Mutating a minibinder against a glyoxalase-like protein

The target is a glyoxalase-like domain-containing protein from Mycobacteriaceae, or possibly one domain of it.

Target sequence: MIAEIRLLTNSIEISERFWRAIYPTADAERGADRWGRQSVRITPQTGPDLLIGEAAAWNLITTVDMVVQTDAGAAQRLRDAGFEVAHDGTQAVDVNATDATVFLVAQP

Starting binder, 71 residues: EPVWVRLRDAGNLRLVVRFEYPDGTTLVLTAFADADGRPRVLIERDGEPPRTVPADADDFNRYVDAAEAEN

Co-folded model of the target and the binder:
Amino acid sequence: MIAEIRLLTNSIEISERFWRAIYPTADAERGADRWGRQSVRITPQTGPDLLIGEAAAWNLITTVDMVVQTDAGAAQRLRDAGFEVAHDGTQAVDVNATDATVFLVAQP
Amino acid sequence: EPVWVRLRDAGNLRLVVRFEYPDGTTLVLTAFADADGRPRVLIERDGEPPRTVPADADDFNRYVDAAEAEN
């Protein structure tokens, strides 16, 4: 199974706020990556760790599509945290941080 | 699977996906661009020398799919 995904971001603060809105009970631990740059590790209760590192330049951020199983509240928590979510609640983009398109699949 | 991930662009992007298997072994797949900007995948499996192969985003995603199917 996937144990860890590593991503690059323009802003650790924004990325942490984004992923904590998706995973409100996840642990988040700040640190440095192996190159001495700021990082955050998000440890959800279910699923892989997300190790998010500060990019050296904005054009080095990771460009991915992700499908994430969440509870039904994730879309609204993202909106409350200031992120744009599609009005049907199924898609969010972490603009100004990573170039990730995140598809939200609510679980019972 | 709680998270599904796919690479859209292998250009300047770095994406690392680490797999852990029930026998305790690991596989790490790293998508990156080499010094000439060519897309590559670094494959690191326990007990094997690391190897780098030419791979675009579709190839990387096939490596991820194959790694998920291992059990």
């Amino acid at each position: 199974m996937i144990a860890e995904i590593r991503l690059l971001t323009n802003s650790i603060e924004i990325s942490e706020r984004f992923w904590r809105a998706i995973y409100p009970t996840a642990d988040a631990e700040r640190g440095a990556d192996r190159w001495g740059r700021q990082s955050v590790r998000i440890t959800p209760q279910t699923g892989p760790d997300l190790l998010i590192g500060e990019a050296a330049a904005w054009n080095l951020i990771t460009t991915v599509d992700m499908v994430v199983q969440t509870d039904a509240g994730a879309a609204q928590r993202l909106r409350d945290a200031g992120f744009e979510v599609a009005h049907d609640g199924t898609q969010a983009v972490d603009v100004n941080a990573t170039d990730a398109t995140v598809f939200l699949v609510a679980q019972p | 699977e709680p998270v599904w991930v796919r690479l859209r662009d292998a250009g300047n992007l770095r994406l690392v996906v680490r797999f852990e298997y029930p026998d305790g072994t690991t596989l790490v797949l790293t998508a990156f661009a080499d010094a000439d900007g060519r897309p590559r995948v670094l494959i690191e499996r326990d007990g094997e020398p690391p190897r780098t192969v030419p791979a675009d985003a579709d190839d990387f995603n096939r490596y991820v799919d194959a790694a998920e199917a291992e059990n």

The site consists mainly of two target strands, Met1 to Leu8 and Thr63 to Gln69, with nearby loops. The binder's first strand pairs with the latter through backbone hydrogen bonds, and its second strand with the former. All structures, and all judgements of whether binding rises, falls or holds, are computed rather than measured.

Each mutant is made from and compared with the template, the best design so far. Its mutations carry forward only if it becomes the new template. Mutated residues always belong to the binder.

1. Leu15, in the second strand, rests against target Val64. What does Leu15 to Lys do to target engagement? Result: Engagement is predicted to be far weaker. No reliable complex is modelled, plausibly because a charge suits this hydrophobic contact poorly.

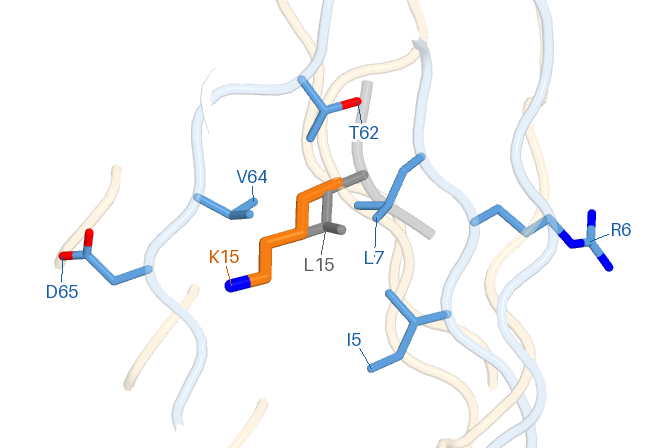
Leu15 to Lys near target Ile5, Leu7 and Val64, with the old side chain gray, the new one orange and target residues blue. Here and below, any dashes link polar atoms that lie close in one sampled model; some don't hold up in repeat predictions, and the text doesn't count them.

2. Second-strand Val16 touches target Arg6 and pairs with its backbone, while Glu20 pairs with target Met1 and touches Ala3. Is Val16 to Lys with Glu20 to Ile affinity-enhancing, affinity-reducing or affinity-neutral? Result: Strongly affinity-reducing, by prediction. The binder cannot be placed with confidence. Lysine may repel target Arg6, but either mutation could be responsible.

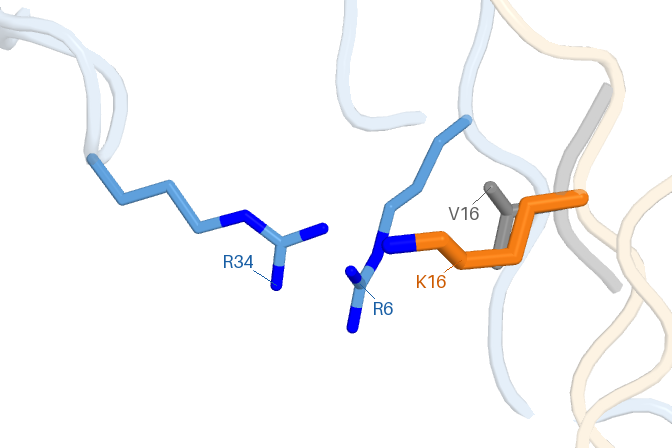
Val16 to Lys beside target Arg6 and Arg34.

3. First-strand Trp4 lies against target Val67 and pairs with its backbone; Leu15 meets target Val64. Would Trp4 to Phe with Leu15 to Trp make a poorer binder? Result: Yes, a far poorer one is predicted, with no dependable binding mode. Tryptophan may be too bulky at position 15, though this pair cannot establish that.

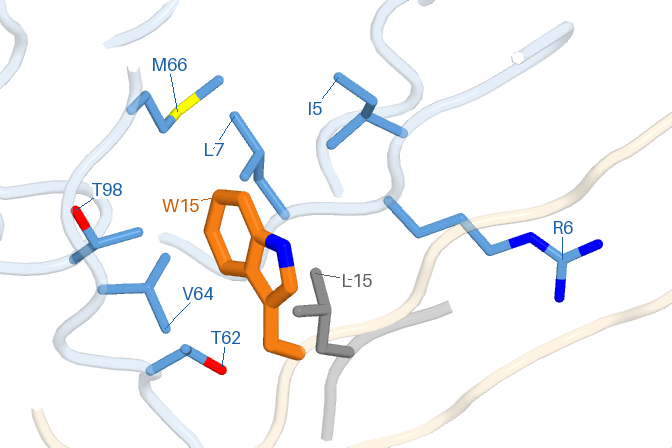
Leu15 to Trp among target Ile5, Val64 and Met66.

4. Val16 contacts target Arg6, and Phe19, on the same strand, covers target Ile2. How does Val16 to Leu with Phe19 to Arg affect engagement? Result: Much weaker engagement is expected. The new contacts are uncertain, but placing a charge against hydrophobic Ile2 seems the more disruptive change.

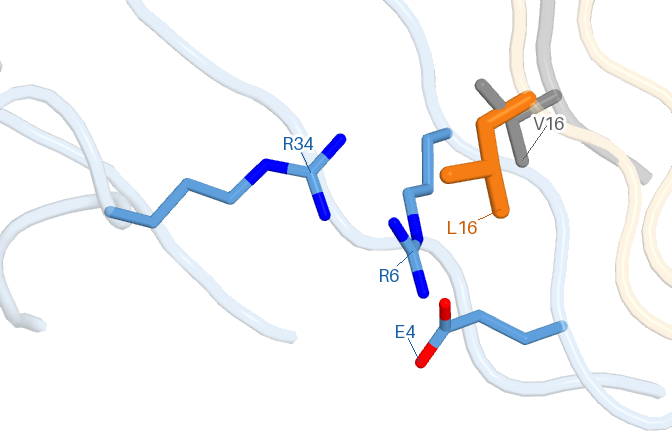
Val16 to Leu near target Glu4, Arg6 and Arg34.

5. Leu15 to Trp alone replaces the side chain that meets target Val64. Does it enhance, reduce or preserve affinity? Result: Predicted affinity falls sharply, and no convincing complex emerges. This mutation suffices without any change at Trp4, suggesting that size matters here as well as hydrophobicity.

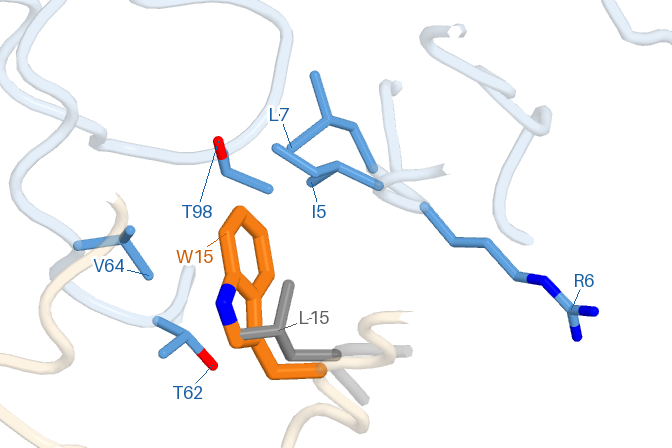
Leu15 to Trp near target Leu7, Thr62 and Val64.

6. Leu13, in the loop between the first two strands, lies against target Ile61, Thr62 and Thr63. Suppose Leu13 to Ser were present: would the binder be poorer? Result: No, a far better one is predicted, and it becomes the template. Ser13 only grazes those residues, while binder Val5 gains contact with target Met66. A small, neutral side chain may let the strands settle more closely against the target.

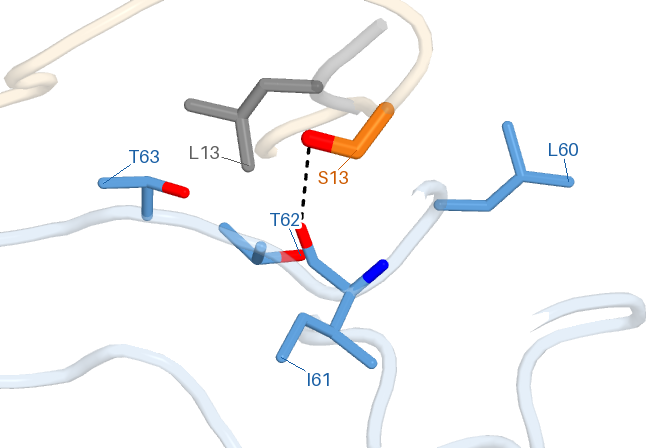
Leu13 to Ser beside target Ile61, Thr62 and Thr63.

7. N-terminal Glu1 touches target Gln69, and Val16 touches target Arg6. What follows for engagement from Glu1 to Asn with Val16 to Trp? Result: Little change is predicted, so the template stays. Asn1 hydrogen-bonds through its backbone to Gln69, and Trp16 keeps the Arg6 contacts while reaching target Glu4. Extra contacts need not improve a design.

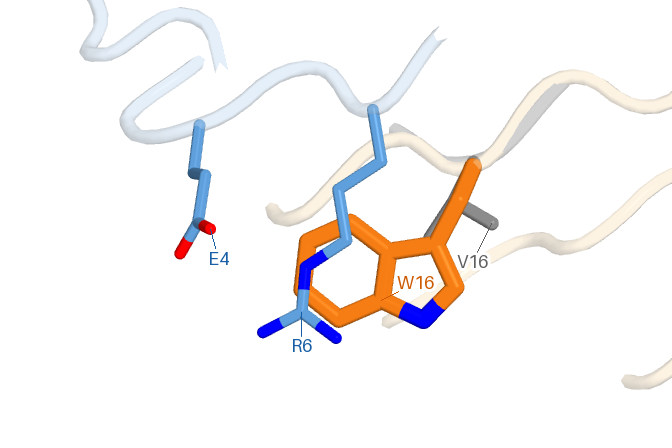
Val16 to Trp beside target Glu4 and Arg6.

8. Trp4 contacts target Val67, while Ser13 skims target Ile61 to Thr63. How would you categorise the effect on affinity of Trp4 to Val with Ser13 to Leu? Result: Affinity-reducing, as computed. Val4 retains both packing and backbone pairing, whereas Leu13 finds no lasting contact. Reversing the favorable serine mutation is the likeliest cause.

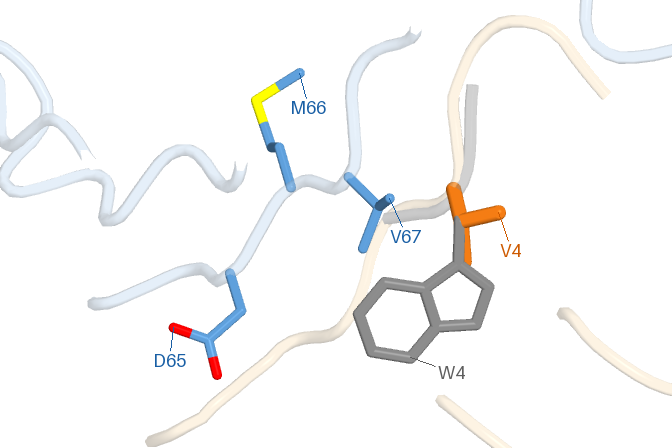
Trp4 to Val near target Asp65, Met66 and Val67.

9. The binder's first-strand Arg6 pairs with the backbone of target Asp65, and Phe19 covers target Ile2. Would Arg6 to Glu with Phe19 to Ser make a poorer binder? Result: Yes, a much poorer one is expected, with no trustworthy placement. Glutamate may repel Asp65 and serine may leave Ile2 exposed, but the effects cannot be separated.

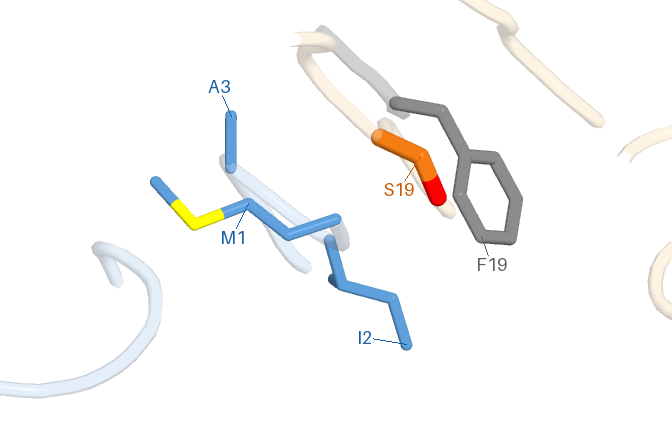
Phe19 to Ser near target Met1, Ile2 and Ala3.

10. Ser13 lightly brushes target Ile61 to Thr63, and Glu68, in the helix, hardly reaches target Ile2. What does Ser13 to Asp with Glu68 to Val do to engagement? Result: Modelled engagement is far weaker. Asp13 touches target Leu8 and bonds through its backbone to Thr62, and Val68 meets Ile2. However, binder Val5, Arg8 and Asn12 lose their respective contacts with target Met66, Asp99 and Leu60, which may outweigh the gains.

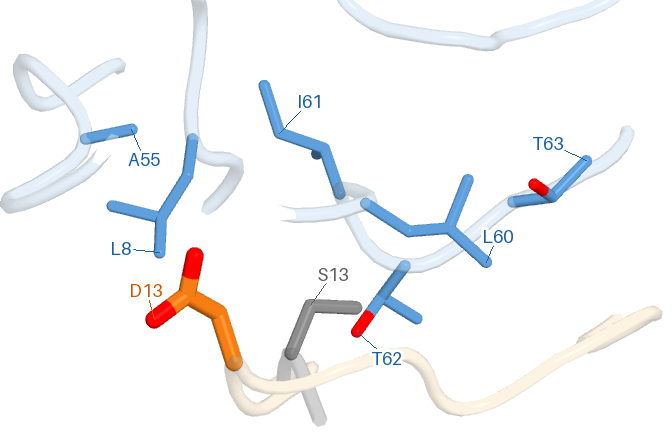
Ser13 to Asp near target Leu8, Leu60 and Thr62.

11. First-strand Val5 nestles against target Ile5 and Met66, and binder Arg6 pairs with target Asp65. Is Val5 to Tyr with Arg6 to Thr affinity-enhancing, reducing or neutral? Result: Strongly affinity-reducing, by prediction. The complex is poorly defined. Tyrosine may crowd a space suited to valine, although threonine could contribute.

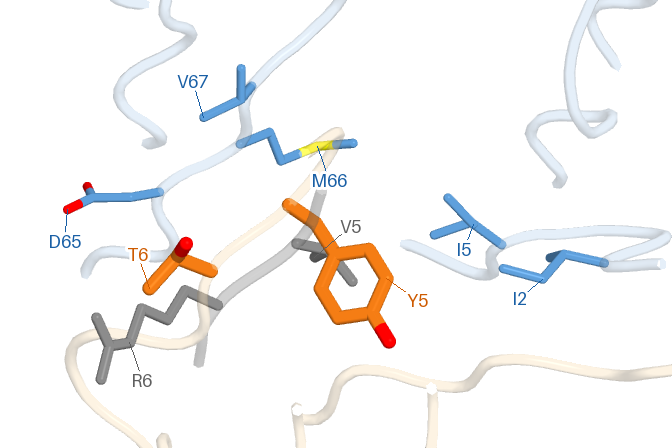
Val5 to Tyr and Arg6 to Thr near target Ile5, Asp65 and Met66.

12. Val5 contacts target Ile5 and Met66, and Leu15 now meets target Thr62 and Val64. Suppose Val5 to Ala and Leu15 to Arg were present: would binding suffer? Result: Yes, predicted binding is far poorer, without a credible pose. Shrinking one hydrophobic side chain and charging another probably undermines the nonpolar packing.

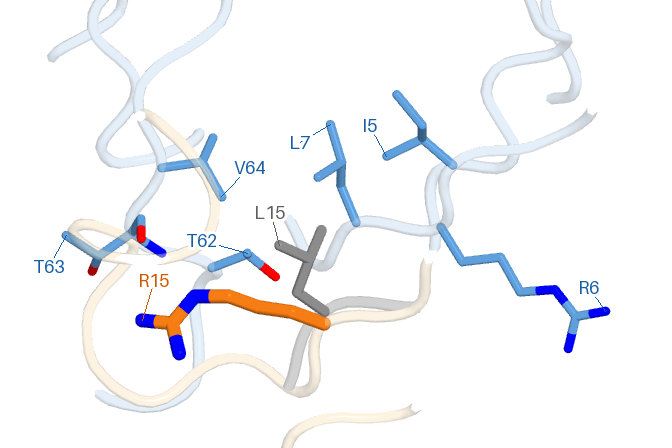
Leu15 to Arg near target Ile5, Thr62 and Val64.

13. Leu15 to Glu puts an acid where leucine meets target Thr62 and Val64. What is the consequence for engagement? Result: Far weaker engagement is predicted, and the binder's position is unresolved. Lysine, tryptophan and glutamate each fare badly alone, suggesting a site that accepts neither charge nor extra bulk.

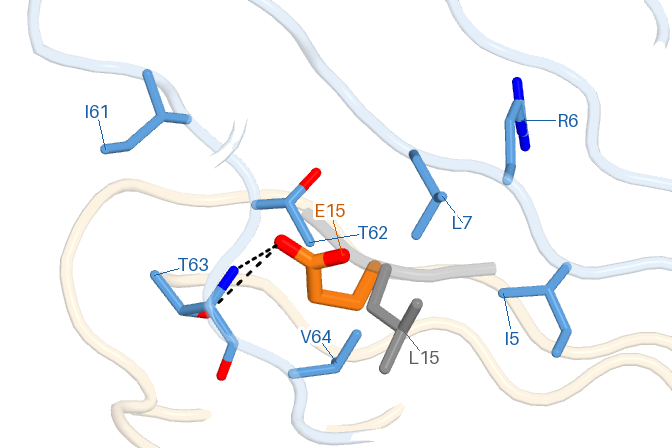
Leu15 to Glu near target Leu7, Thr62 and Val64.

14. Loop residue Arg8 packs and hydrogen-bonds with target Thr63 and Val64 and forms salt bridges with Asp65 and Asp99. Binder Glu20 contacts target Met1 and Ala3. Which affinity category fits Arg8 to Tyr with Glu20 to Ile? Result: Strongly affinity-reducing, as computed, with no reliable arrangement. Losing the salt bridges is a plausible cause, but Glu20 to Ile also appears in mutant 2 and may share the blame.

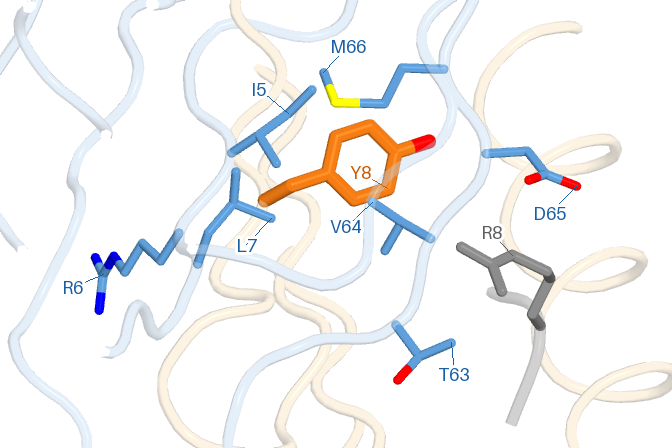
Arg8 to Tyr beside target Thr63, Val64 and Asp65.

15. Trp4 and Val16 make packing contacts and backbone bonds with target Val67 and Arg6, respectively. Would Trp4 to Glu with Val16 to Thr make a poorer binder? Result: No, a better one is predicted, and both mutations join Ser13 in the template. The new residues keep the same contacts, which leaves the gain unexplained.

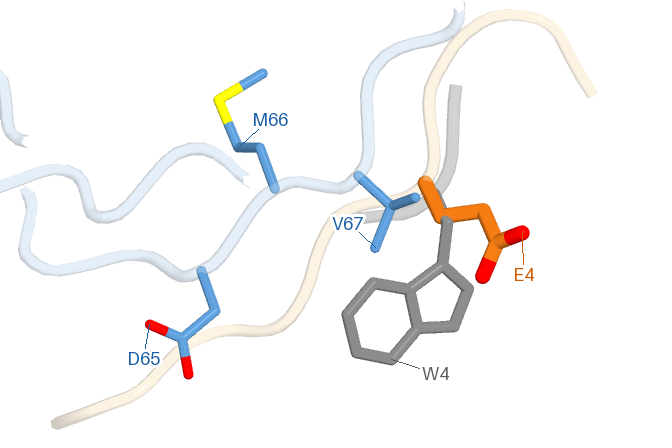
Trp4 to Glu near target Asp65, Met66 and Val67.

16. First-strand Leu7 scarcely touches target Thr63, while Arg8 bridges target Asp65 and Asp99 and hydrogen-bonds to Thr63, Val64 and Thr101. How does Leu7 to Ser with Arg8 to Leu affect engagement? Result: Much weaker engagement is expected. Both new residues merely graze Thr63 and Val64, and binder Arg14 loses target Leu8. Removing arginine's polar network probably matters most, though it is not tested alone.

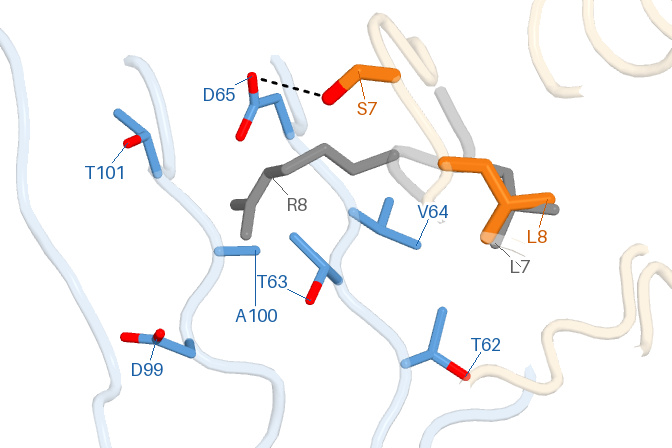
Leu7 to Ser and Arg8 to Leu near target Thr63, Asp65 and Asp99.

17. Pro2, ahead of the first strand, touches target Gly47 and pairs with Gln69; binder Glu4 contacts target Val67. Is Pro2 to Glu with Glu4 to Arg affinity-enhancing, reducing or neutral? Result: About affinity-neutral, by prediction, so the template stays. Both positions lose their packing but keep their backbone bonds, which may be what counts here.

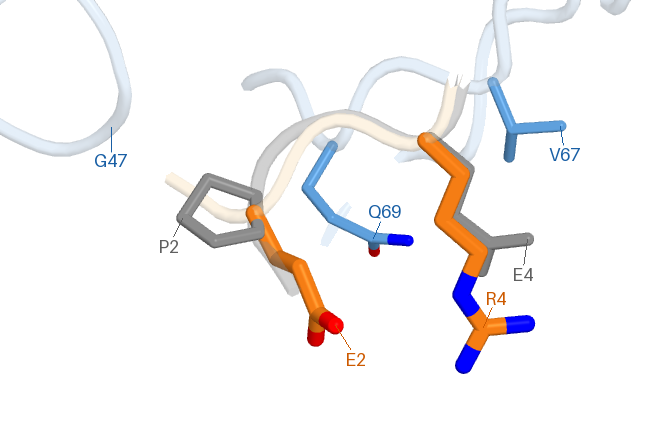
Pro2 to Glu and Glu4 to Arg near target Gly47, Val67 and Gln69.

18. Loop residue Arg14 leans on target Leu8 and bonds through its backbone to Thr62. Suppose Arg14 to Glu were present: would the binder be poorer? Result: No, it is predicted to be about as good, and the template stays. Glu14 keeps the Leu8 contact and forms a salt bridge with target Arg37, and the loop gains backbone bonds to target Thr62 and Thr63. Binder Arg8 loses its Val64 contacts and its bond to the target's Asp99 backbone, perhaps cancelling the benefit.

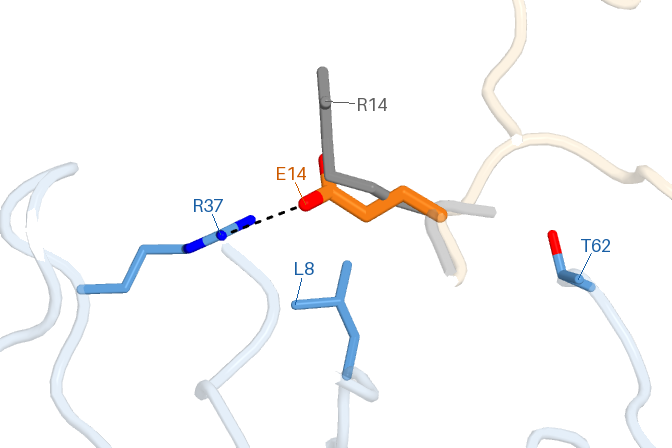
Arg14 to Glu near target Leu8, Arg37 and Thr62.

19. Glu1 now only brushes target Gln69, and binder Glu4 packs and pairs with target Val67. What does Glu1 to Ser with Glu4 to Arg do to engagement? Result: Stronger engagement is predicted, and both mutations are kept. Ser1 skims target Ile2 and Gln69, Arg4 retains only the backbone bond, and binder Pro2 gains packing against Gln69. Less negative charge may suit a site containing Asp65 and Asp99, but neither mutation is isolated, and Arg4 brings no net gain alongside Glu2 in mutant 17.

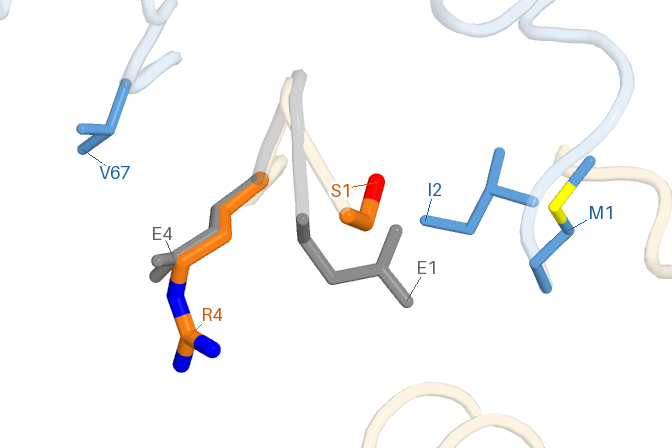
Glu1 to Ser and Glu4 to Arg with target Met1, Ile2 and Val67.

The best design of the series is mutant 19, predicted to bind far better than the start. Relative to the start, it carries Glu1 to Ser, Trp4 to Arg, Leu13 to Ser and Val16 to Thr.

Final sequence: SPVRVRLRDAGNSRLTVRFEYPDGTTLVLTAFADADGRPRVLIERDGEPPRTVPADADDFNRYVDAAEAEN

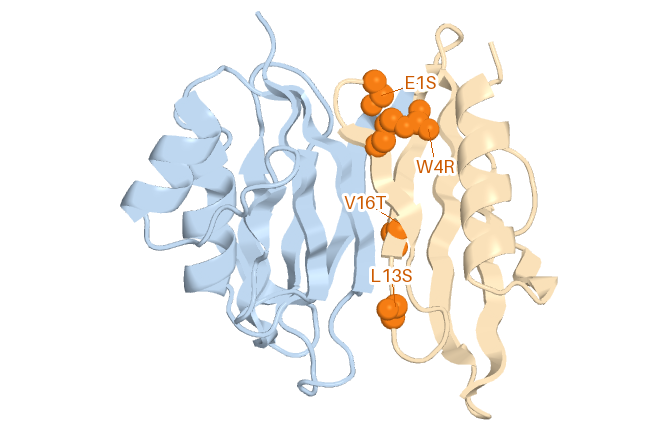
The final complex, with the target pale blue, the binder pale orange and side chains that differ from the start as orange spheres.

The predictions favor a binder that pairs its backbone with both target strands and supports that pairing with well-fitted hydrophobic side chains. The clearest case is leucine at position 15, against target Thr62 and Val64. Evidence from paired mutations also supports compact Val5 against target Ile5 and Met66, aromatic Phe19 against target Ile2, and positively charged Arg8 bridging target Asp65 and Asp99. Small, neutral serine is favored at position 13.

Binder positions 4 and 16 accept varied side chains while keeping their backbone bonds. The predictions argue against charge or bulk at position 15 and, less directly, against resizing Val5, making Phe19 polar, or replacing Arg8 or Glu20. They also give no advantage to new contacts that come at the expense of the Arg8 network.